# Designing a nanobody against a Chitinophaga TonB-dependent receptor plug protein

The target is a TonB-dependent receptor plug domain-containing protein from Chitinophaga.

Target sequence: MKWTVLCVILLAAFSAQAQTGTPENGSPENDSTFYVVDSVAVGLGSMHDLSPEKIASISVVSGAGVVRKYGERAANGVIYIETKVFARKHYTALFANSSAAYKQLLTENKGDDTHFAYVLNGRLLTINPEGELSAIQLTELRAISVMQPKDLQRIYGVKDKVAGVLITTSTSSGAAHGGGGVITAK

Starting nanobody, numbered sequentially along the chain: QVQLVESGGGLVQAGGSLRLSCAASGRTLSGLDMAWFRQAPGKEREFVAAVYRSGSTDYADSVKGRFTISRDNAKNTVFLQMNSLKPEDTAVYYCAAIALYRSGGQLVLDYYWGQGTQVTVSS

Folding the sequences together gives this model.
Amino acid sequence: MKWTVLCVILLAAFSAQAQTGTPENGSPENDSTFYVVDSVAVGLGSMHDLSPEKIASISVVSGAGVVRKYGERAANGVIYIETKVFARKHYTALFANSSAAYKQLLTENKGDDTHFAYVLNGRLLTINPEGELSAIQLTELRAISVMQPKDLQRIYGVKDKVAGVLITTSTSSGAAHGGGGVITAK
Amino acid sequence: QVQLVESGGGLVQAGGSLRLSCAASGRTLSGLDMAWFRQAPGKEREFVAAVYRSGSTDYADSVKGRFTISRDNAKNTVFLQMNSLKPEDTAVYYCAAIALYRSGGQLVLDYYWGQGTQVTVSS
Repeated sequence: MKWTVLCVILLAAFSAQAQTGTPENGSPENDSTFYVVDSVAVGLGSMHDLSPEKIASISVVSGAGVVRKYGERAANGVIYIETKVFARKHYTALFANSSAAYKQLLTENKGDDTHFAYVLNGRLLTINPEGELSAIQLTELRAISVMQPKDLQRIYGVKDKVAGVLITTSTSSGAAHGGGGVITAK
Repeated sequence: QVQLVESGGGLVQAGGSLRLSCAASGRTLSGLDMAWFRQAPGKEREFVAAVYRSGSTDYADSVKGRFTISRDNAKNTVFLQMNSLKPEDTAVYYCAAIALYRSGGQLVLDYYWGQGTQVTVSS
């Protein structure tokens, strides 16, 4: 996109700045210093027990919506952090409300899904299933089915799980979150 | 990757003052949110004060009005000025840093802690 003749000079200056813009200490995100963990605005005092392995996702969201919700502290954006515990509560509730078979499986395991294997659009989730599963919106969810351990092992090679949960969404690739410019946690 | 070294601890009488320093290396302080925590024997680590990269500050209620946190980005150092010290302020004080950065297209949150400095307030 190109502005008037005066904007051509500004584009050149912007391009030169971008060429030298490699972050010195990694990739510090904008000037956002407003943290929201599990839907609760927090300061650094509440984050000291939040180790990286407990995090399901991190995203930075900016714009009028977050400023309207949180005020001027959110003017440079909000750093959203979702823990695995919070993510699990969210997606297990979503799946239980969408599938009687899943609800029964979850109830039989006293609400504990840590021994389930999840398959999302044919892909076995191994590294961060909580982050990927919590990103699924109700409007994207097409099907949920429960697979017995024998079939789970036969088809996906998975051992030591009490069940498989197969999830189909309308999302093509990238499954977890399709928003442009939004970055998930590692 | 980020190293934090605290100094300035010691023994002080109640009502006295101490100034703690936290020197950062491996990364510039300007990209970090910084905090002080403390841990007394037999107690859980508790928050004391924070100074964000924006310059905004936050304090635990127990130290508000007595402690002041500040940062000097030119010296790559964070300070904690502790006034009107009380015996219950006795603890090991830890400097902490939170780095949010992008690696391989993904956001990463890393935490860094110093080794701590002892503050003892006698009555």

All structures and binding effects here, however plausible, are computed rather than measured.

## 1. Y111→W

The binder's Y111, in CDR3, lies against target M47 and L50 and hydrogen-bonds to the L50 backbone. What is Y111→W likely to do to binding?

It is likely to enhance it. The pose shifts, and W111 touches target L44, M47 and H48 while hydrogen-bonding to the M47 backbone. The larger indole probably covers this partly hydrophobic patch better while still offering a donor. Elsewhere, binder I98 and L100 gain contacts, and R53 trades its bond to target Y35 for one to the target's S32 backbone. This variant becomes the parent sequence.

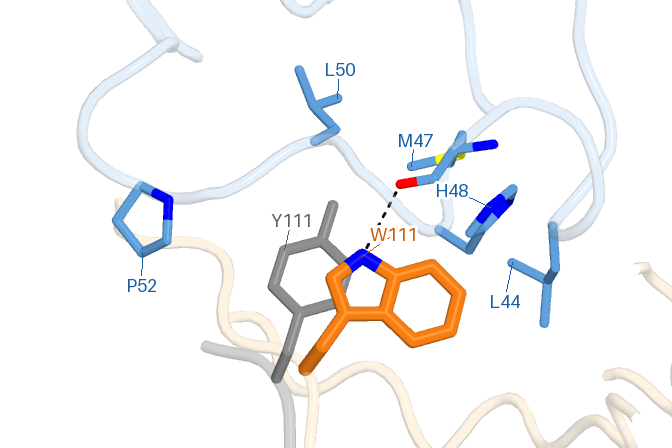
Y111→W beside target L44, M47, H48 and L50, with the old side chain gray, the new one orange and target residues blue. Dashes in these pictures mark polar contacts in a single prediction; the text goes by what most predictions agree on, which may be fewer bonds.

## 2. D33→N + R102→Y

Binder D33, in CDR1, hydrogen-bonds to target Y35 and touches L44. Binder R102, in CDR3, meets target G21 and forms a salt bridge with E29. What is the predicted effect of D33→N + R102→Y on binding?

Negative. In a shifted pose, N33 keeps the hydrogen bond but loses L44, and Y102 finds no lasting partner. Binder R53 gains a salt bridge with target D31 but gives up its backbone bond. Losing arginine's charge near an acidic loop may be the cost, though neither mutation is tested alone. The parent sequence stays.

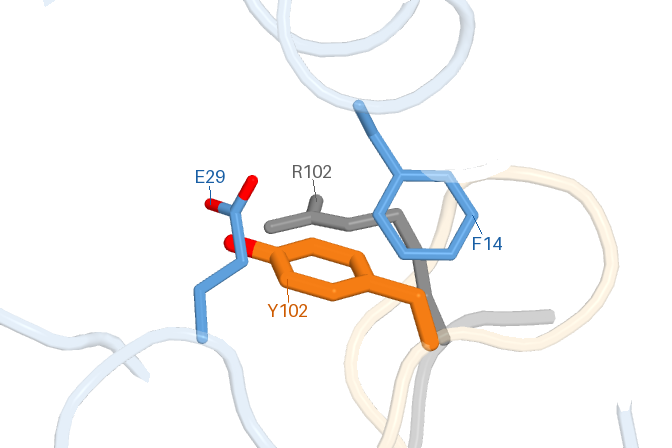
R102→Y with target F14 and E29, the old binder overlaid on the new pose.

## 3. A99→N + V108→N

In the binder's CDR3, A99 makes no steady contact and V108 only grazes target I58. Could A99→N + V108→N give the binder a tighter hold?

Yes, the predicted hold is tighter. The pose adjusts, N108 settles against target P52, and binder R53 regains its hydrogen bond to target Y35. N99 still has no steady partner. Polar side chains may suit these lightly engaged positions, but the credit cannot be divided. Both mutations join the parent sequence.

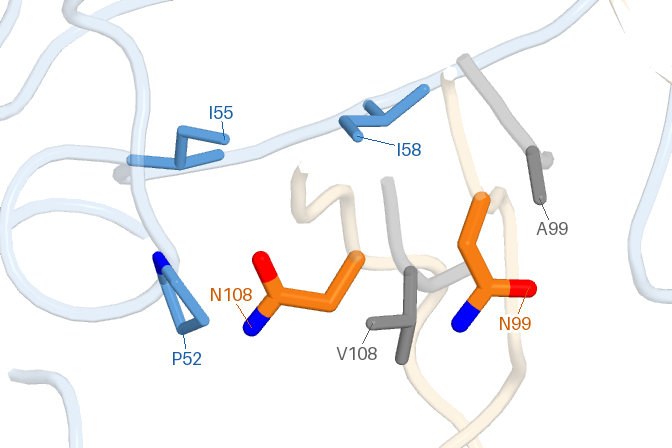
A99→N + V108→N with target P52, I55 and I58.

## 4. L32→Y + R53→S

Binder L32, in CDR1, has no steady contact. Binder R53, in CDR2, rests on target T33 and hydrogen-bonds to Y35. Briefly, what is expected of L32→Y + R53→S?

It improves predicted binding. Y32 reaches target N25, while S53 merely brushes target D31 and T33. As the pose shifts, binder R27 meets target P23 and binder D33 leans on target Y35. Binder I98 leaves Y35 and gains a backbone hydrogen bond to target N25. Engaging the loop around N25 plausibly outweighs the lost arginine contacts. Both mutations are carried forward.

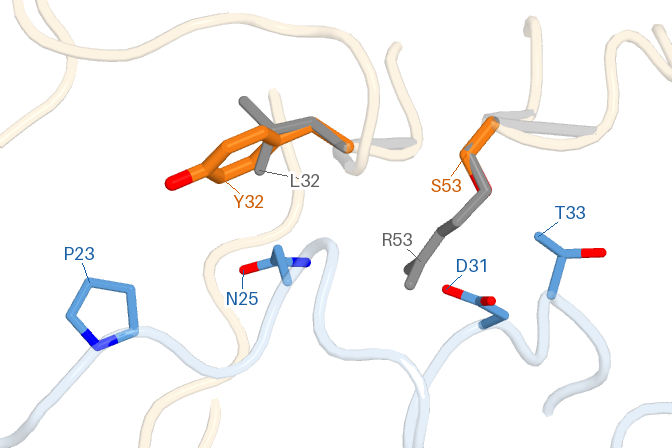
L32→Y + R53→S with target P23, N25, D31 and T33, the old binder overlaid on the new pose.

## 5. L107→P + N108→P

In CDR3, binder L107 sits against target E24 and I58, and N108 against target P52. Does L107→P + N108→P tend to improve or spoil modelled binding?

It spoils it badly, leaving no reliable pose to inspect. Consecutive prolines remove backbone donors and restrict the loop's shape, which may pull it away from these partners. The parent sequence stays.

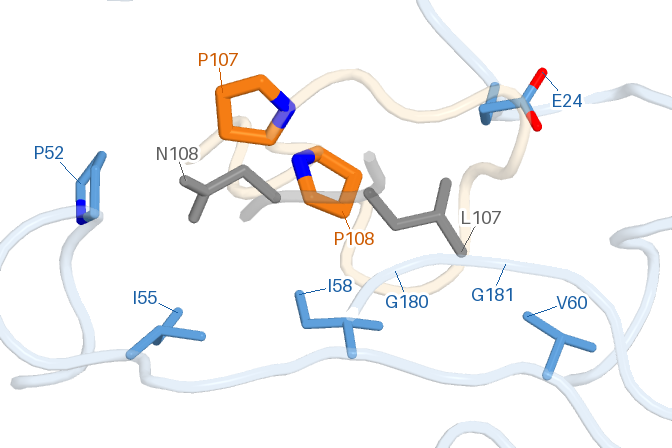
L107→P + N108→P with target E24, P52 and I58, the variant overlaid on the parent's pose.

## 6. A50→T + L107→R

Binder A50, in CDR2, touches target L44, and binder L107 touches target E24 and I58. In which direction, if any, does predicted binding move for A50→T + L107→R?

Sharply downward, and the complex cannot be modelled with confidence. Threonine could crowd target L44, or arginine could fit poorly against I58; this variant cannot separate the two. Neither mutation is kept.

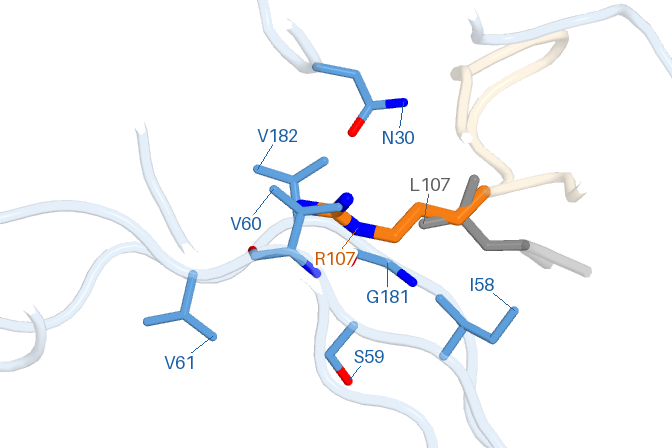
L107→R with target N30, I58, S59 and V60, the variant overlaid on the parent's pose.

## 7. G105→N

Binder G105, in CDR3, makes only glancing contact with target G180. What is G105→N likely to do to binding?

Likely next to nothing. N105 brushes G180 just as lightly, suggesting a peripheral position with room for an amide but nothing for it to grip. The parent sequence keeps glycine.

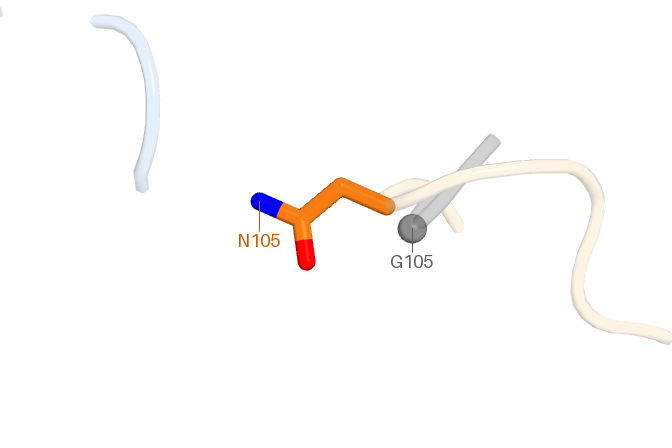
G105→N, with no target residue close enough to draw.

## 8. L107→R

Binder L107 again starts against target E24 and I58. What is the predicted effect of L107→R alone?

Negative, and strongly so. No dependable pose emerges. This mutation is enough to account for the loss in variant 6, leaving the effect of A50→T unknown. Although target E24 offers an opposite charge, nonpolar contact with I58 probably matters more. Leucine stays.

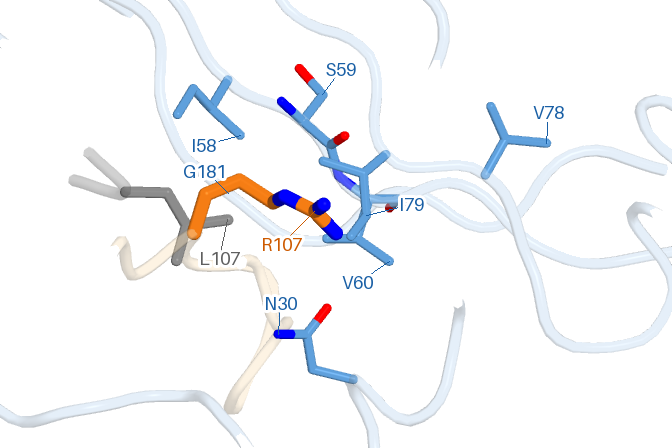
L107→R with target I58, V60 and I79, the variant overlaid on the parent's pose.

## 9. Y52→V

Binder Y52, in CDR2, nestles against target T33, Y35 and L44 and hydrogen-bonds to the L44 backbone. Could Y52→V give a tighter hold?

No, the predicted hold is far looser, and the binder's placement becomes uncertain. Valine has neither the ring's reach nor its hydroxyl, so it probably forfeits both the packing and the hydrogen bond. Tyrosine stays.

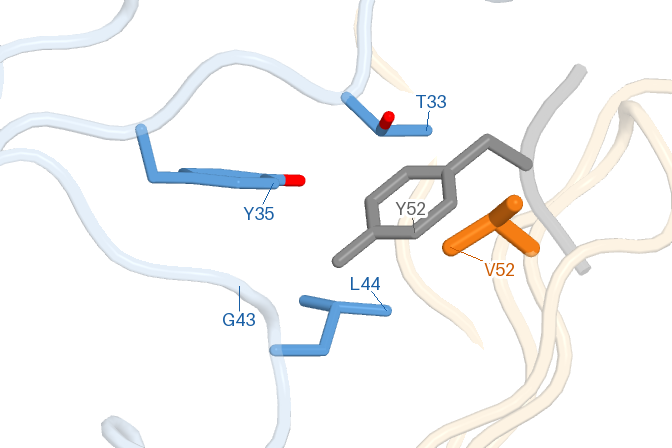
Y52→V with target T33, Y35, G43 and L44.

## 10. Y52→I

The same binder tyrosine spans target T33, Y35 and L44 and bonds to the L44 backbone. Briefly, what is expected of Y52→I?

It severely impairs predicted binding, again without a trustworthy pose. Isoleucine is larger than valine but still branched, nonaromatic and unable to make the hydrogen bond. Hydrophobicity alone seems insufficient here, and the parent sequence is unchanged.

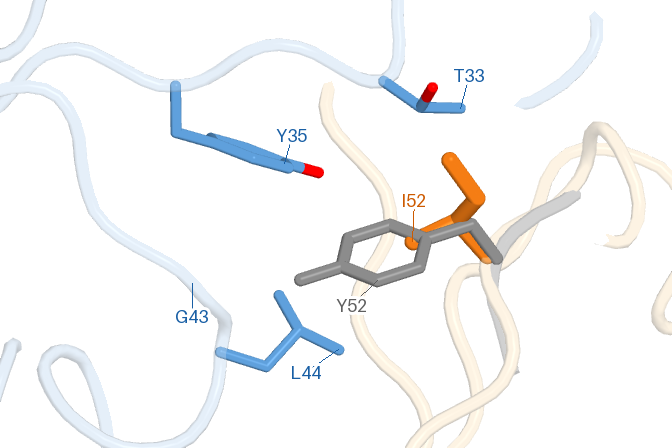
Y52→I with target T33, Y35, G43 and L44, the variant overlaid on the parent's pose.

## 11. Y32→G + Y101→R

Binder Y32, in CDR1, contacts target N25, and binder Y101, in CDR3, contacts target G21. Does Y32→G + Y101→R tend to improve or spoil modelled binding?

It tends to spoil it. Neither new residue holds a contact, and the pose shifts. Binder R27 loses target P23, while the backbones of binder I98 and L100 lose hydrogen bonds to target N25 and E24. Binder L100 and L109 pick up target I79 and I55, apparently too little to compensate. One or both tyrosines probably help hold this target loop in place, and both are retained.

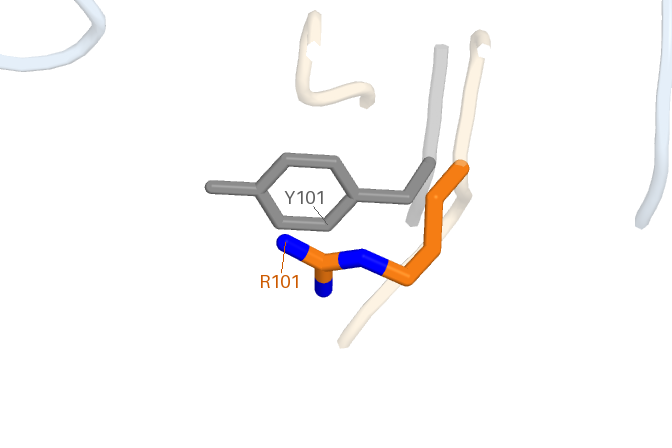
Y101→R, the old binder overlaid on the new pose, with no target residue close enough to draw.

## 12. Y101→S + W111→I

Binder Y101 touches target G21. Binder W111 covers target L44, M47 and H48 and bonds to the M47 backbone. In which direction, if any, does predicted binding move for Y101→S + W111→I?

Steeply downward, with no convincing pose. Both mutations remove aromatic surface, and isoleucine also lacks the indole's donor. Variant 1 makes position 111 a reasonable suspect, but Y101→S may contribute. The parent sequence stays.

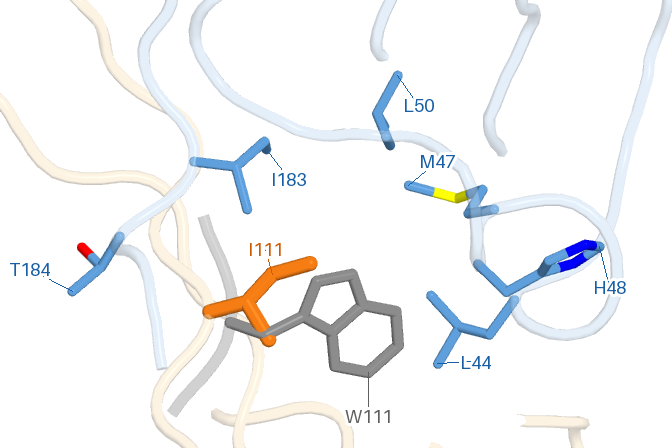
W111→I with target L44, M47, H48 and L50.

## 13. D33→G + N108→P

Binder D33 hydrogen-bonds to target Y35 and lies against Y35 and L44, while binder N108 touches target P52. What is D33→G + N108→P likely to do to binding?

It is likely to diminish it greatly, and no pose is well supported. Glycine removes the bonding side chain, and proline may distort CDR3. N108→P also appears in variant 5, but never alone, so the blame remains uncertain. Neither mutation is kept.

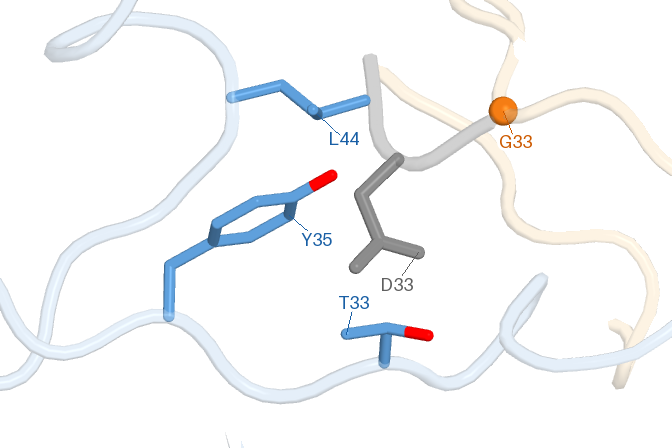
D33→G with target T33, Y35 and L44.

## 14. Y101→F + L109→D

In CDR3, binder Y101 touches target G21, while L109 lightly borders target residues including M47, L50, I55, I58 and I81. What is the predicted effect of Y101→F + L109→D?

Negative, by a wide margin. The binder has no reliable placement. A carboxylate among hydrophobic side chains is the likelier culprit, since burying charge is costly even where contacts are light. The loss of Y101's hydroxyl cannot be ruled out. The parent sequence stands.

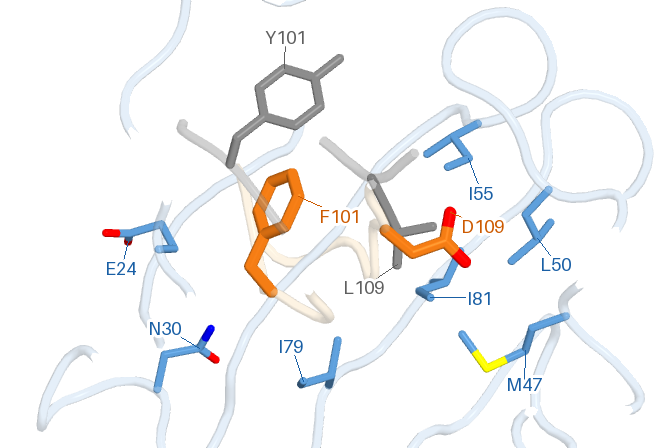
Y101→F + L109→D with target E24, M47, L50, I55 and I81, the variant overlaid on the parent's pose.

## 15. R27→Q + Y52→F

Binder R27, in CDR1, rests on target P23. Binder Y52 contacts target T33, Y35 and L44 and bonds to the L44 backbone. Could R27→Q + Y52→F give a tighter hold?

No, the predicted hold is much looser, and the pose is unresolved. Phenylalanine keeps the ring but, like valine and isoleucine, lacks the hydroxyl. That points to the hydrogen bond, although R27→Q could also be responsible. Neither mutation is adopted.

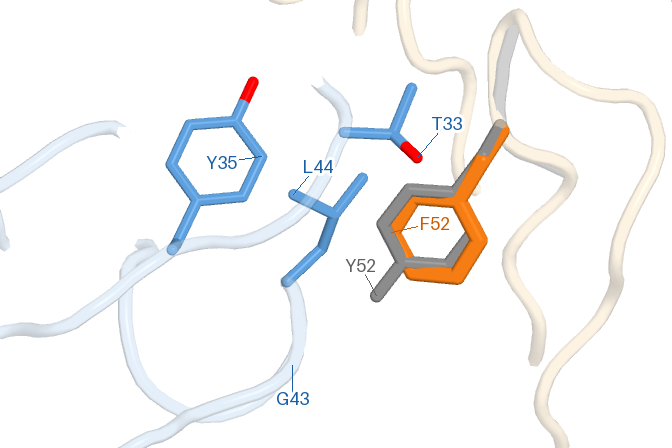
Y52→F with target T33, Y35, G43 and L44, the variant overlaid on the parent's pose.

## The best design and what the target favors

The best design is variant 4, carrying L32→Y + R53→S + A99→N + V108→N + Y111→W. Its predicted binding is far better than the starting nanobody's, with moderate confidence in the modelled interface.

Final sequence: QVQLVESGGGLVQAGGSLRLSCAASGRTLSGYDMAWFRQAPGKEREFVAAVYSSGSTDYADSVKGRFTISRDNAKNTVFLQMNSLKPEDTAVYYCAAINLYRSGGQLNLDWYWGQGTQVTVSS

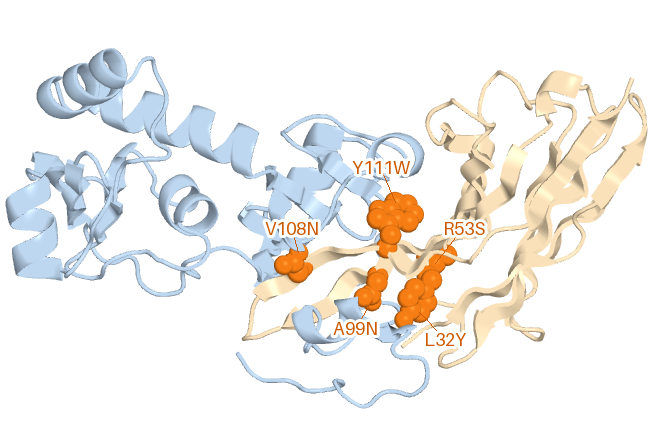
The final complex, with the target pale blue, the binder pale orange and side chains that differ from the start as orange spheres.

The predictions favor large aromatics with hydrogen-bond donors around the target's L44–H48 patch: tyrosine at binder position 52 and tryptophan at 111. Binder A50, I98 and framework residues F37, F47 and W113 complete that surface, while D33 bonds to target Y35. Near target I58, they favor leucine at binder 107 and, less certainly, at 109.

The target's Q19–N25 loop takes a mix of ring contacts and polar bonds. In the final model, binder Y32 and Y101 lie against it, N99 and D110 bond to Q19, and R102 pairs with E24. The backbones of binder I98, L100 and R102 add further hydrogen bonds.

The clearest things to avoid are valine or isoleucine at binder 52 and arginine at 107. Prolines at 107 and 108, aspartate at 109, glycine at 33 and removal of the rings at 32, 101 or 111 also look unfavorable, though these are tested only in combination.